# Fitting a minibinder to a bacterial dehydratase

A surface that mixes aromatic rings, charged side chains and exposed backbone poses a chemical problem: a binder must cover the oily parts while leaving the polar groups either a partner or access to water. The target here, a bacterial 4a-hydroxytetrahydrobiopterin dehydratase, presents such a surface to a 73-residue helical minibinder.

Target sequence: MNEKQFSYFLENDWEVQGNEKQASKIFEFKNFKRAFSWMTSLAFEAENQNHHPEWKNIYNKVEVTLTTHDIGMLSEKDVRLATVMDTEFEKHNY

Starting binder: GLSRNEKLREQMAEVMKKMMAVQDKFFAEEAEVKKENPDPSEAWGIIMKLLFKAGAKLMPLGDKYDALEAQLN

Co-folded model of the target and the binder:
């Protein structure tokens, strides 16, 4: 992962863990419905990218962890999915 | 007796308890799918079907929670 990709996570409030092995973020929505609509959109996006998050929904919160399993660390695929997660958050948390 | 807001928050807590039960069942089902399908790409589709099934139960509960919350002063 290059310096610019690593900077994306830091600038967008993702916590990078395990010496670049994974990145995590908690998305907090106004209510369950908004959290679930965001998750639904991101499920289709994850399929389109063929790259899937680990996530856990607890009411209005979605805890996300990203990594690239076949290399055991963060890659550009994680940055690409994270970018959509952050962008779509604004559209669904109205 | 409880105030109006206290009664509303008590009802909200009951709805939240029901939502927790639905989510706990989903988490147990997800764990079983991952155990039976250790390849994340094979597990993903099965887990998403379970998530949408849980979501169908959670949506009306979430609506009820929001309706109660909107009545707070």
């Amino acid at each position: 992962m290059n310096e610019k990709q690593f900077s994306y996570f830091l600038e967008n409030d993702w916590e990078v863990q395990g010496n670049e092995k994974q990145a995590s973020k908690i998305f907090e929505f106004k209510n369950f419905k908004r959290a679930f609509s965001w998750m639904t959109s991101l499920a289709f996006e994850a399929e389109n990218q063929n790259h899937h998050p680990e996530w856990k929904n607890i009411y209005n919160k979605v805890e996300v962890t990203l990594t690239t399993h076949d290399i055991g660390m963060l890659s550009e695929k994680d940055v690409r999915l994270a970018t959509v997660m952050d962008t779509e958050f604004e559209k669904h948390n109205y | 007796g409880l105030s109006r807001n206290e009664k509303l928050r008590e009802q909200m807590a009951e709805v939240m308890k029901k939502m927790m039960a639905v989510q706990d069942k989903f988490f147990a089902e997800e764990a079983e799918v991952k155990k039976e399908n250790p390849d994340p790409s094979e597990a993903w589709g099965i887990i998403m079907k379970l998530l949408f099934k849980a979501g169908a139960k959670l949506m009306p509960l979430g609506d009820k929670y929001d309706a109660l919350e909107a009545q707070l002063n």

Every structure and binding outcome described here is computed rather than measured. Each candidate is made from the baseline, the best design so far, and compared with it. All mutations are in the binder.

## W44A, I46K and L58S

Q: Binder Trp44 lies against target Ala43, Ala46, His52, Pro53 and Trp55 and hydrogen-bonds to Glu47. Binder Leu58 touches target Phe32, while binder Ile46 has no lasting contact. Does the W44A, I46K, L58S candidate retain less affinity than the baseline?

A: Yes, it is predicted to retain far less, and no reliable complex emerges. Lost nonpolar packing is a likely cause, though the mutations cannot be judged separately.

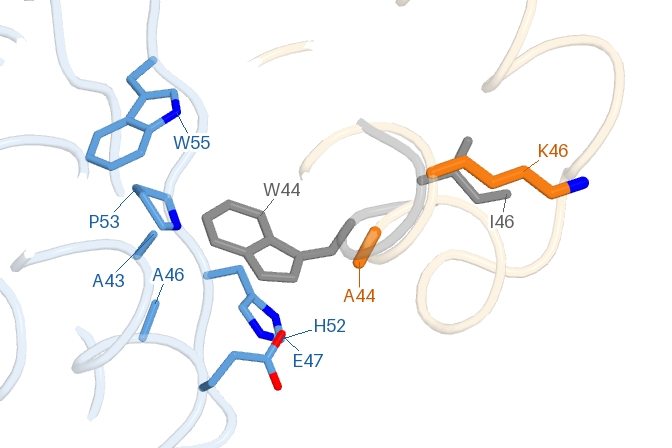
W44A and I46K overlaid on the baseline pose near target Glu47, His52 and Trp55, with old side chains gray, new ones orange and target residues blue. The close-ups each come from a single predicted structure, whose polar contacts are dashed; the text goes by what most predictions agree on, which may be fewer bonds.

## G45K

Q: Gly45, in the binder's second helix, has no regular partner on the target. After G45K, how well does the binder bind?

A: Probably better than before, by prediction, so G45K joins the baseline. Lys45 makes no lasting contact either, leaving the gain unexplained by the interface. Lysine may steady the helix better than flexible glycine.

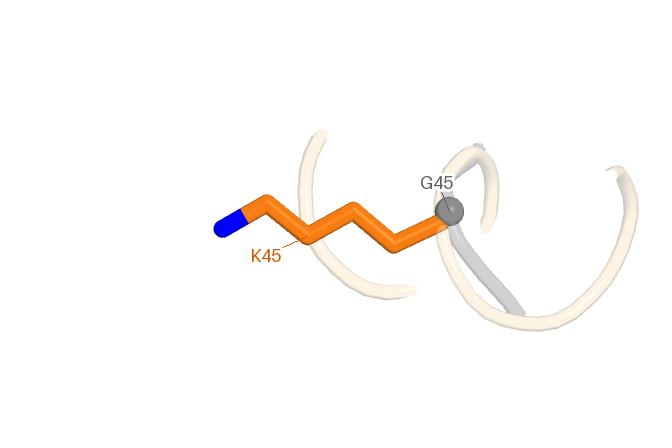
G45K, with no target residue close enough to draw.

## M19S

Q: Met19, in the binder's first helix, rests against target Phe32 and Tyr59. What effect does M19S have on affinity?

A: Predicted affinity falls sharply, and the binder cannot be placed with confidence. Serine is probably too short and polar to cover these rings.

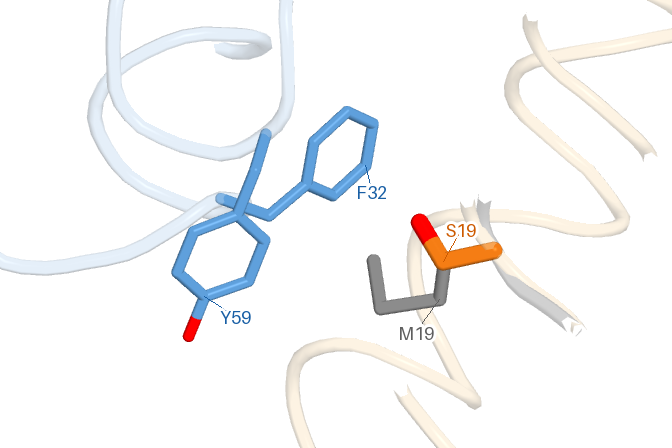
M19S overlaid on the baseline pose beside target Phe32 and Tyr59.

## M19H, I46K and F52L

Q: Binder Met19 meets target Phe32 and Tyr59, binder Phe52 meets target Phe36 and Thr40, and binder Ile46 lacks a steady partner. Could M19H, I46K and F52L cost the binder some grip?

A: Yes, the modelled grip loosens greatly, with no dependable binding geometry. A polar histidine and a smaller leucine may both cover the aromatic patch poorly, but neither is tested alone.

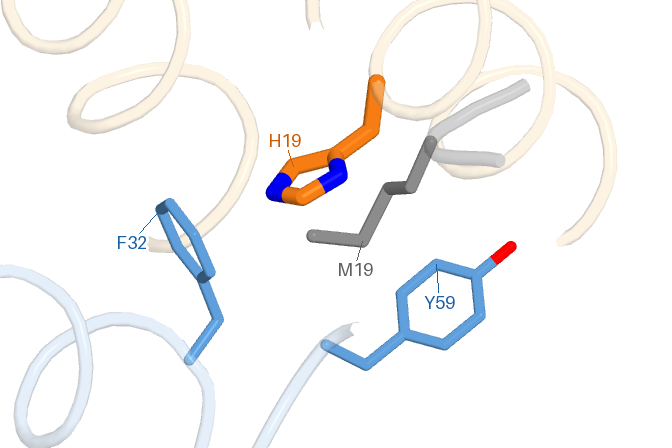
M19H beside target Phe32 and Tyr59.

## E30Y, K34Q and M59R

Q: Binder Glu30 grazes target Trp55, binder Lys34 forms a salt bridge with target Glu54, and binder Met59 lies across target Phe32, Lys33 and Phe36. Can E30Y, K34Q and M59R be regarded as beneficial?

A: No, together they are predicted to be highly detrimental, and the binder's placement becomes uncertain. Glutamine cannot keep the salt bridge, and arginine would bring positive charge near target Lys33. Either could contribute.

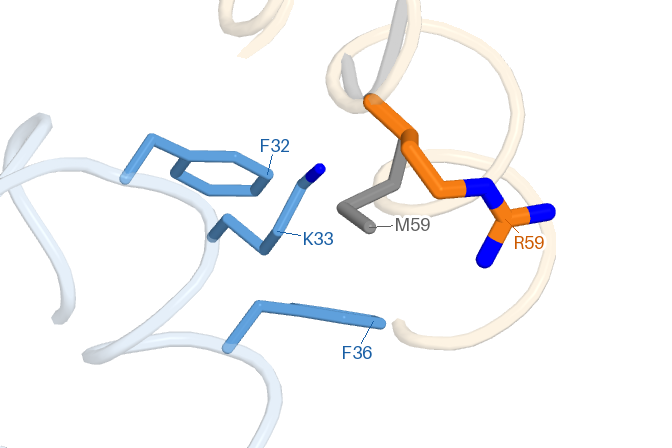
M59R overlaid on the baseline pose near target Phe32, Lys33 and Phe36.

## M48E

Q: Binder Met48, in the second helix, only brushes target Ala43 and Trp55. Does the M48E candidate retain less affinity than the baseline?

A: Yes, its computed affinity is much lower, without a trustworthy complex. Even a light contact may be too sheltered for a carboxylate, which is costly to take out of water.

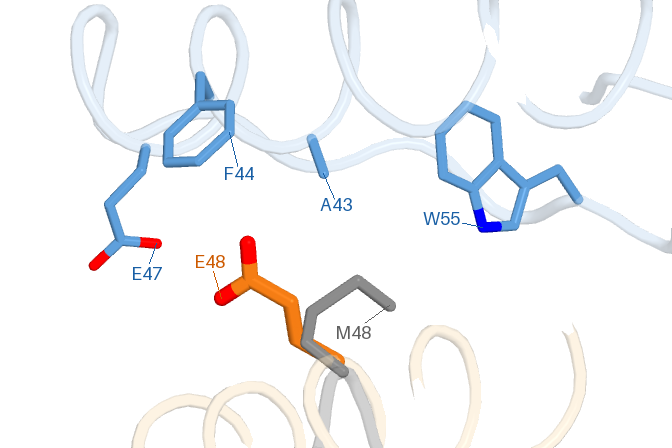
M48E overlaid on the baseline pose near target Ala43, Phe44, Glu47 and Trp55.

## D66L

Q: Binder Asp66, late in the second helix, leans on target Asn31 and hydrogen-bonds to it. After D66L, how well does the binder bind?

A: Probably far less well, and the prediction settles on no clear arrangement. Leucine's side chain cannot hydrogen-bond, which suggests that this target loop needs a polar partner.

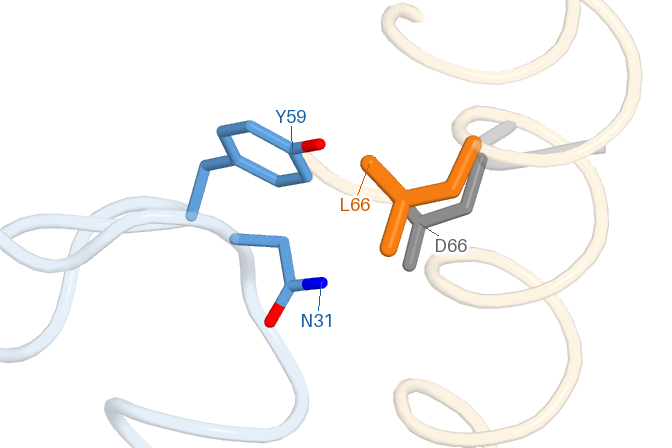
D66L overlaid on the baseline pose beside target Asn31 and Tyr59.

## W44R

Q: Binder Trp44 spans from target Ala43, Ala46 and Glu47 in a helix to target His52, Pro53 and Trp55. How does W44R affect affinity?

A: Predicted affinity decreases steeply, and no convincing complex forms. Arginine is long and donates hydrogen bonds, but presumably cannot replace the broad, uncharged indole ring.

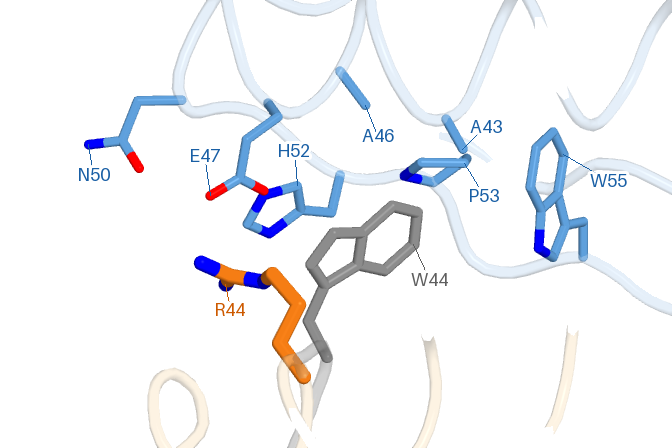
W44R overlaid on the baseline pose near target Glu47, Asn50, His52 and Trp55.

## Q23R, F27M and L58K

Q: Binder Gln23 hydrogen-bonds to target Asn57 and the backbone of Asn57 and Tyr59, and touches Ile58. Binder Phe27 and Leu58 rest on target Lys56 and Phe32, respectively. Could Q23R, F27M and L58K weaken the grip?

A: Yes, the expected grip is far looser, with the binding geometry unresolved. Disrupted hydrogen bonds along the strand and a charge beside target Phe32 are both plausible causes.

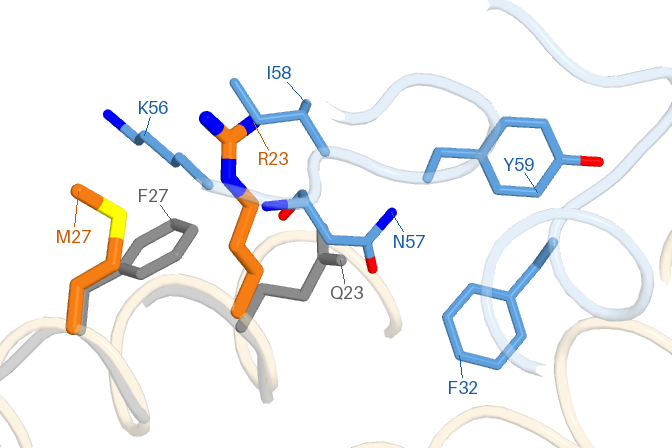
Q23R and F27M overlaid on the baseline pose near target Lys56, Asn57, Ile58 and Tyr59.

## K34R, W44A and F52L

Q: Binder Lys34 pairs with target Glu54, binder Trp44 sits between target Ala43 and His52, and binder Phe52 covers target Phe36 and Thr40. Do K34R, W44A and F52L benefit engagement?

A: No, they are strongly detrimental in the model, which yields no reliable placement. Arginine preserves the charge, so the lost aromatic rings are the likelier explanation.

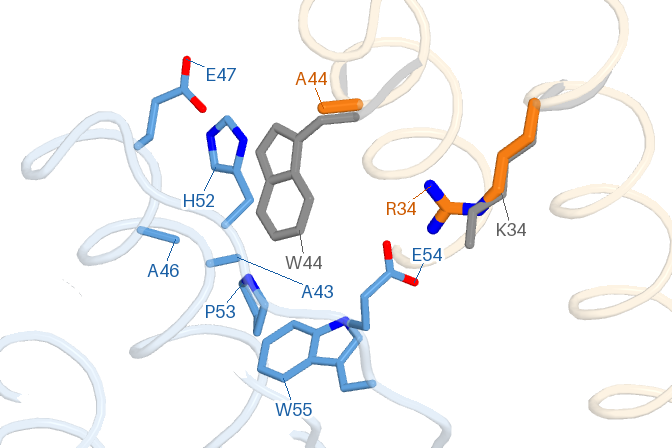
W44A and K34R overlaid on the baseline pose near target His52, Glu54 and Trp55.

## Y65R

Q: Binder Tyr65, in the second helix, lies against target Tyr59. Does the Y65R candidate retain less affinity than the baseline?

A: Yes, far less is predicted, and its contacts cannot be assigned confidently. A flexible, charged chain is probably a poor substitute for packing between rings.

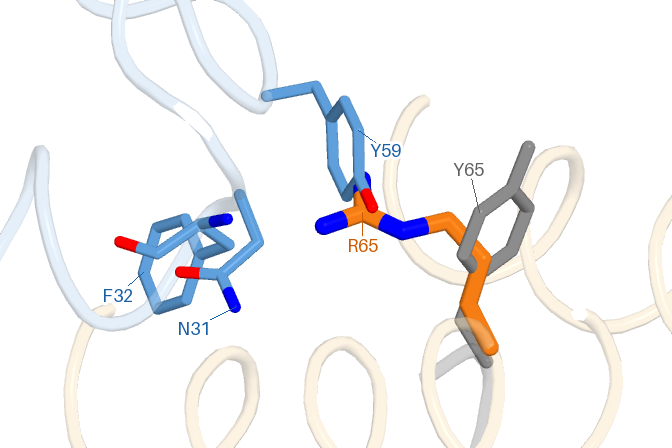
Y65R overlaid on the baseline pose near target Asn31, Phe32 and Tyr59.

## M19V

Q: Binder Met19 reaches both Phe32 and Tyr59 of the target. After M19V, how well does the binder bind?

A: Probably less well, according to the prediction. Val19 only skims target Tyr59. Elsewhere, binder Phe52 loses target Phe36 while binder Met48 gains target Ala43. The milder loss than with serine suggests that nonpolar character helps, but that reach matters too.

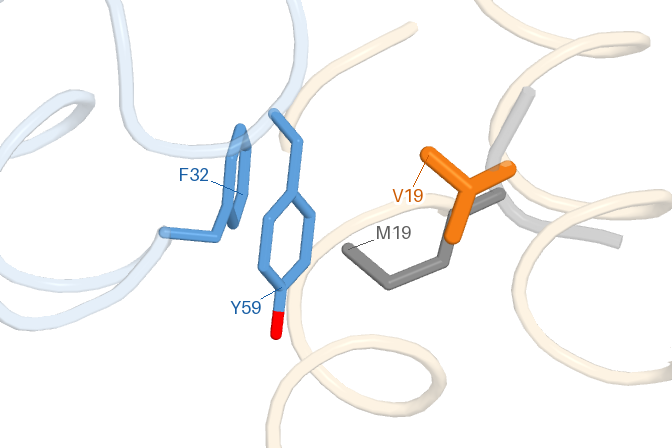
M19V beside target Phe32 and Tyr59.

## F27Y, L51M and F52M

Q: Binder Phe27 touches target Lys56. Binder Leu51 and Phe52 share target Phe36, and Phe52 also meets target Thr40. What do F27Y, L51M and F52M do to affinity?

A: Predicted affinity increases greatly, and all three join G45K in the baseline. Tyr27 keeps target Lys56 and adds a hydrogen bond to the backbone of target Asn57. Met51 shifts to target Met39 and Ala43, while Met52 keeps the old partners. Binder Trp44 gains a hydrogen bond to the target's Ala43 backbone and packing against Glu47, and binder Met48 settles against target Ala43. The new hydroxyl and the flexible methionines may improve the fit together, but their shares are unknown.

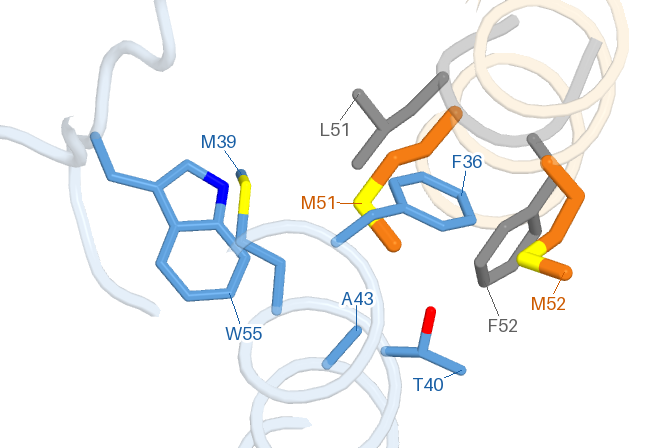
L51M and F52M near target Phe36, Met39, Thr40 and Ala43.

## A28E, M51L and N73S

Q: Binder Met51 contacts target Met39 and Ala43, whereas binder Ala28 and the terminal Asn73 have no persistent contacts. Could A28E, M51L and N73S cost some grip?

A: Yes, the modelled grip loosens greatly. Leu51 returns to target Phe36, and Glu28 and Ser73 find no steady partners. This points toward the value of methionine's reach, although indirect effects of the other mutations remain possible.

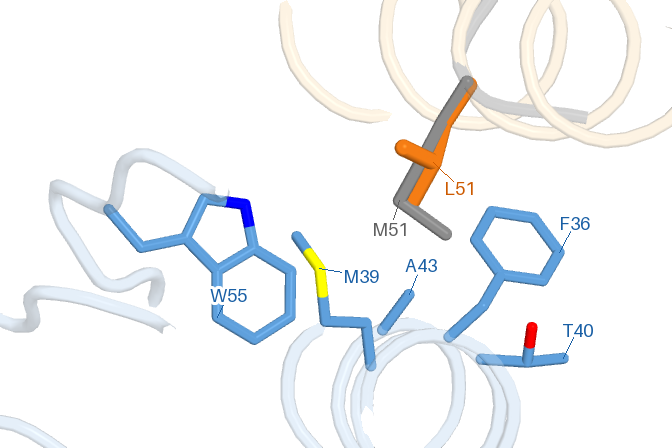
M51L near target Phe36, Met39 and Ala43.

## P40H

Q: Binder Pro40, early in the second helix, lightly touches target His52. Can P40H be regarded as beneficial?

A: No, it is predicted to be detrimental. His40 reaches target His69, but binder Met51 loses target Ala43. Replacing the rigid proline may alter how the helix sits.

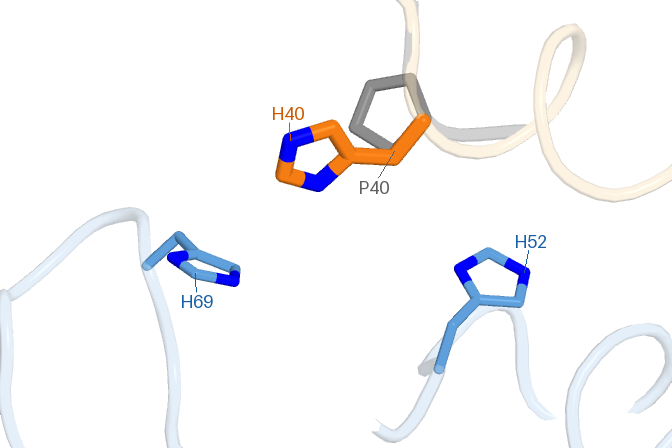
P40H near target His52 and His69.

## W44F

Q: Binder Trp44 nestles among target Ala43, Ala46, Glu47, His52, Pro53 and Trp55, hydrogen-bonding to the Ala43 backbone. Does the W44F candidate retain less affinity than the baseline?

A: Yes, its computed affinity is far lower. The new phenylalanine keeps most of the packing but loses target Trp55 and the hydrogen bond. Binder Lys45 gains target Glu47, yet binder Met48 loses target Phe44 and Glu47, and binder Met51 loses target Ala43. Aromaticity alone seems insufficient without the indole's size and NH group.

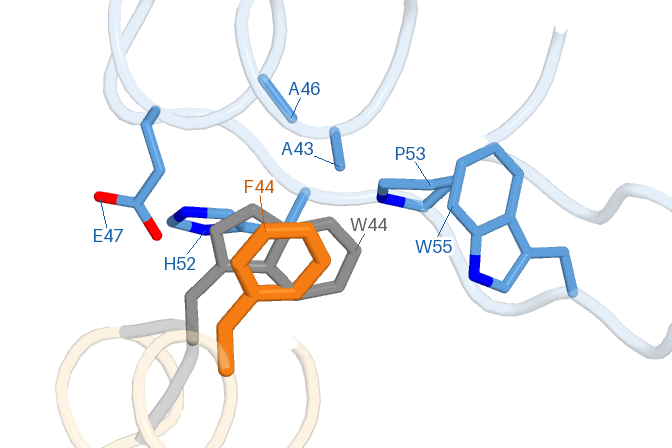
W44F near target Ala43, Glu47, His52 and Trp55.

## K34R, P40G and W44D

Q: Binder Lys34 pairs with target Glu54, binder Pro40 grazes target His52, and binder Trp44 bridges target Ala43 and Trp55. After K34R, P40G and W44D, how well does the binder bind?

A: Probably far less well, with no credible complex predicted. A small, charged aspartate in tryptophan's place is a likely cause, in line with the other replacements there, though it is not isolated here.

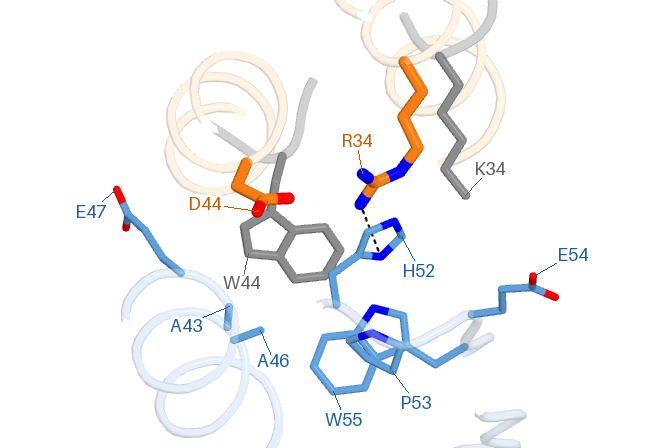
W44D and K34R near target Glu47, His52, Glu54 and Trp55.

## What this target wants from a binder

The best design carries F27Y, G45K, L51M and F52M. It is predicted to bind far better than the start, through a confidently modelled interface.

Final binder: GLSRNEKLREQMAEVMKKMMAVQDKFYAEEAEVKKENPDPSEAWKIIMKLMMKAGAKLMPLGDKYDALEAQLN

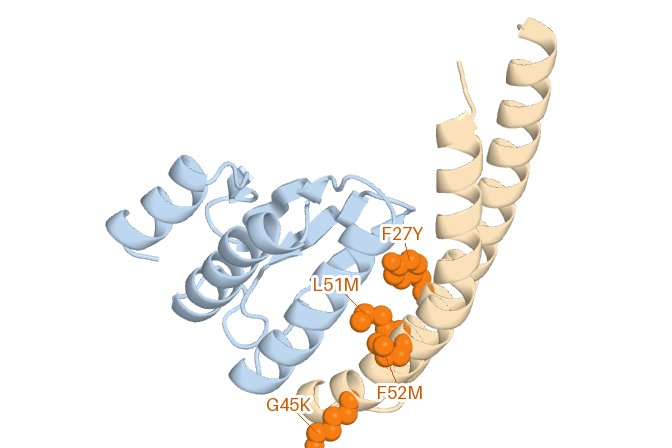
The final complex, with the target pale blue, the binder pale orange and side chains that differ from the start as orange spheres.

The predictions favor tryptophan at binder position 44, where it combines broad packing with a hydrogen bond. They also favor a long nonpolar chain at binder position 19 and a ring at 65, around target Phe32 and Tyr59. Binder methionines 48, 51, 52 and 59, with Leu58, cover the target's helical face, although of these only position 48 is tested alone.

Polar contacts complete the preferred interface. Binder Gln23 and Tyr27 hydrogen-bond to target Asn57, binder Asp66 to target Asn31, and binder Lys34 and Asp63 pair with target Glu54 and Lys33, respectively. Of these, Asp66 has the most direct support. Binder Lys45 and Pro40 are also favored, perhaps through their effects on the helix.

The predictions argue against putting charge into the nonpolar contacts, shortening the side chains at binder positions 19 and 44, and replacing the hydrogen-bonding group at 66 with a hydrocarbon.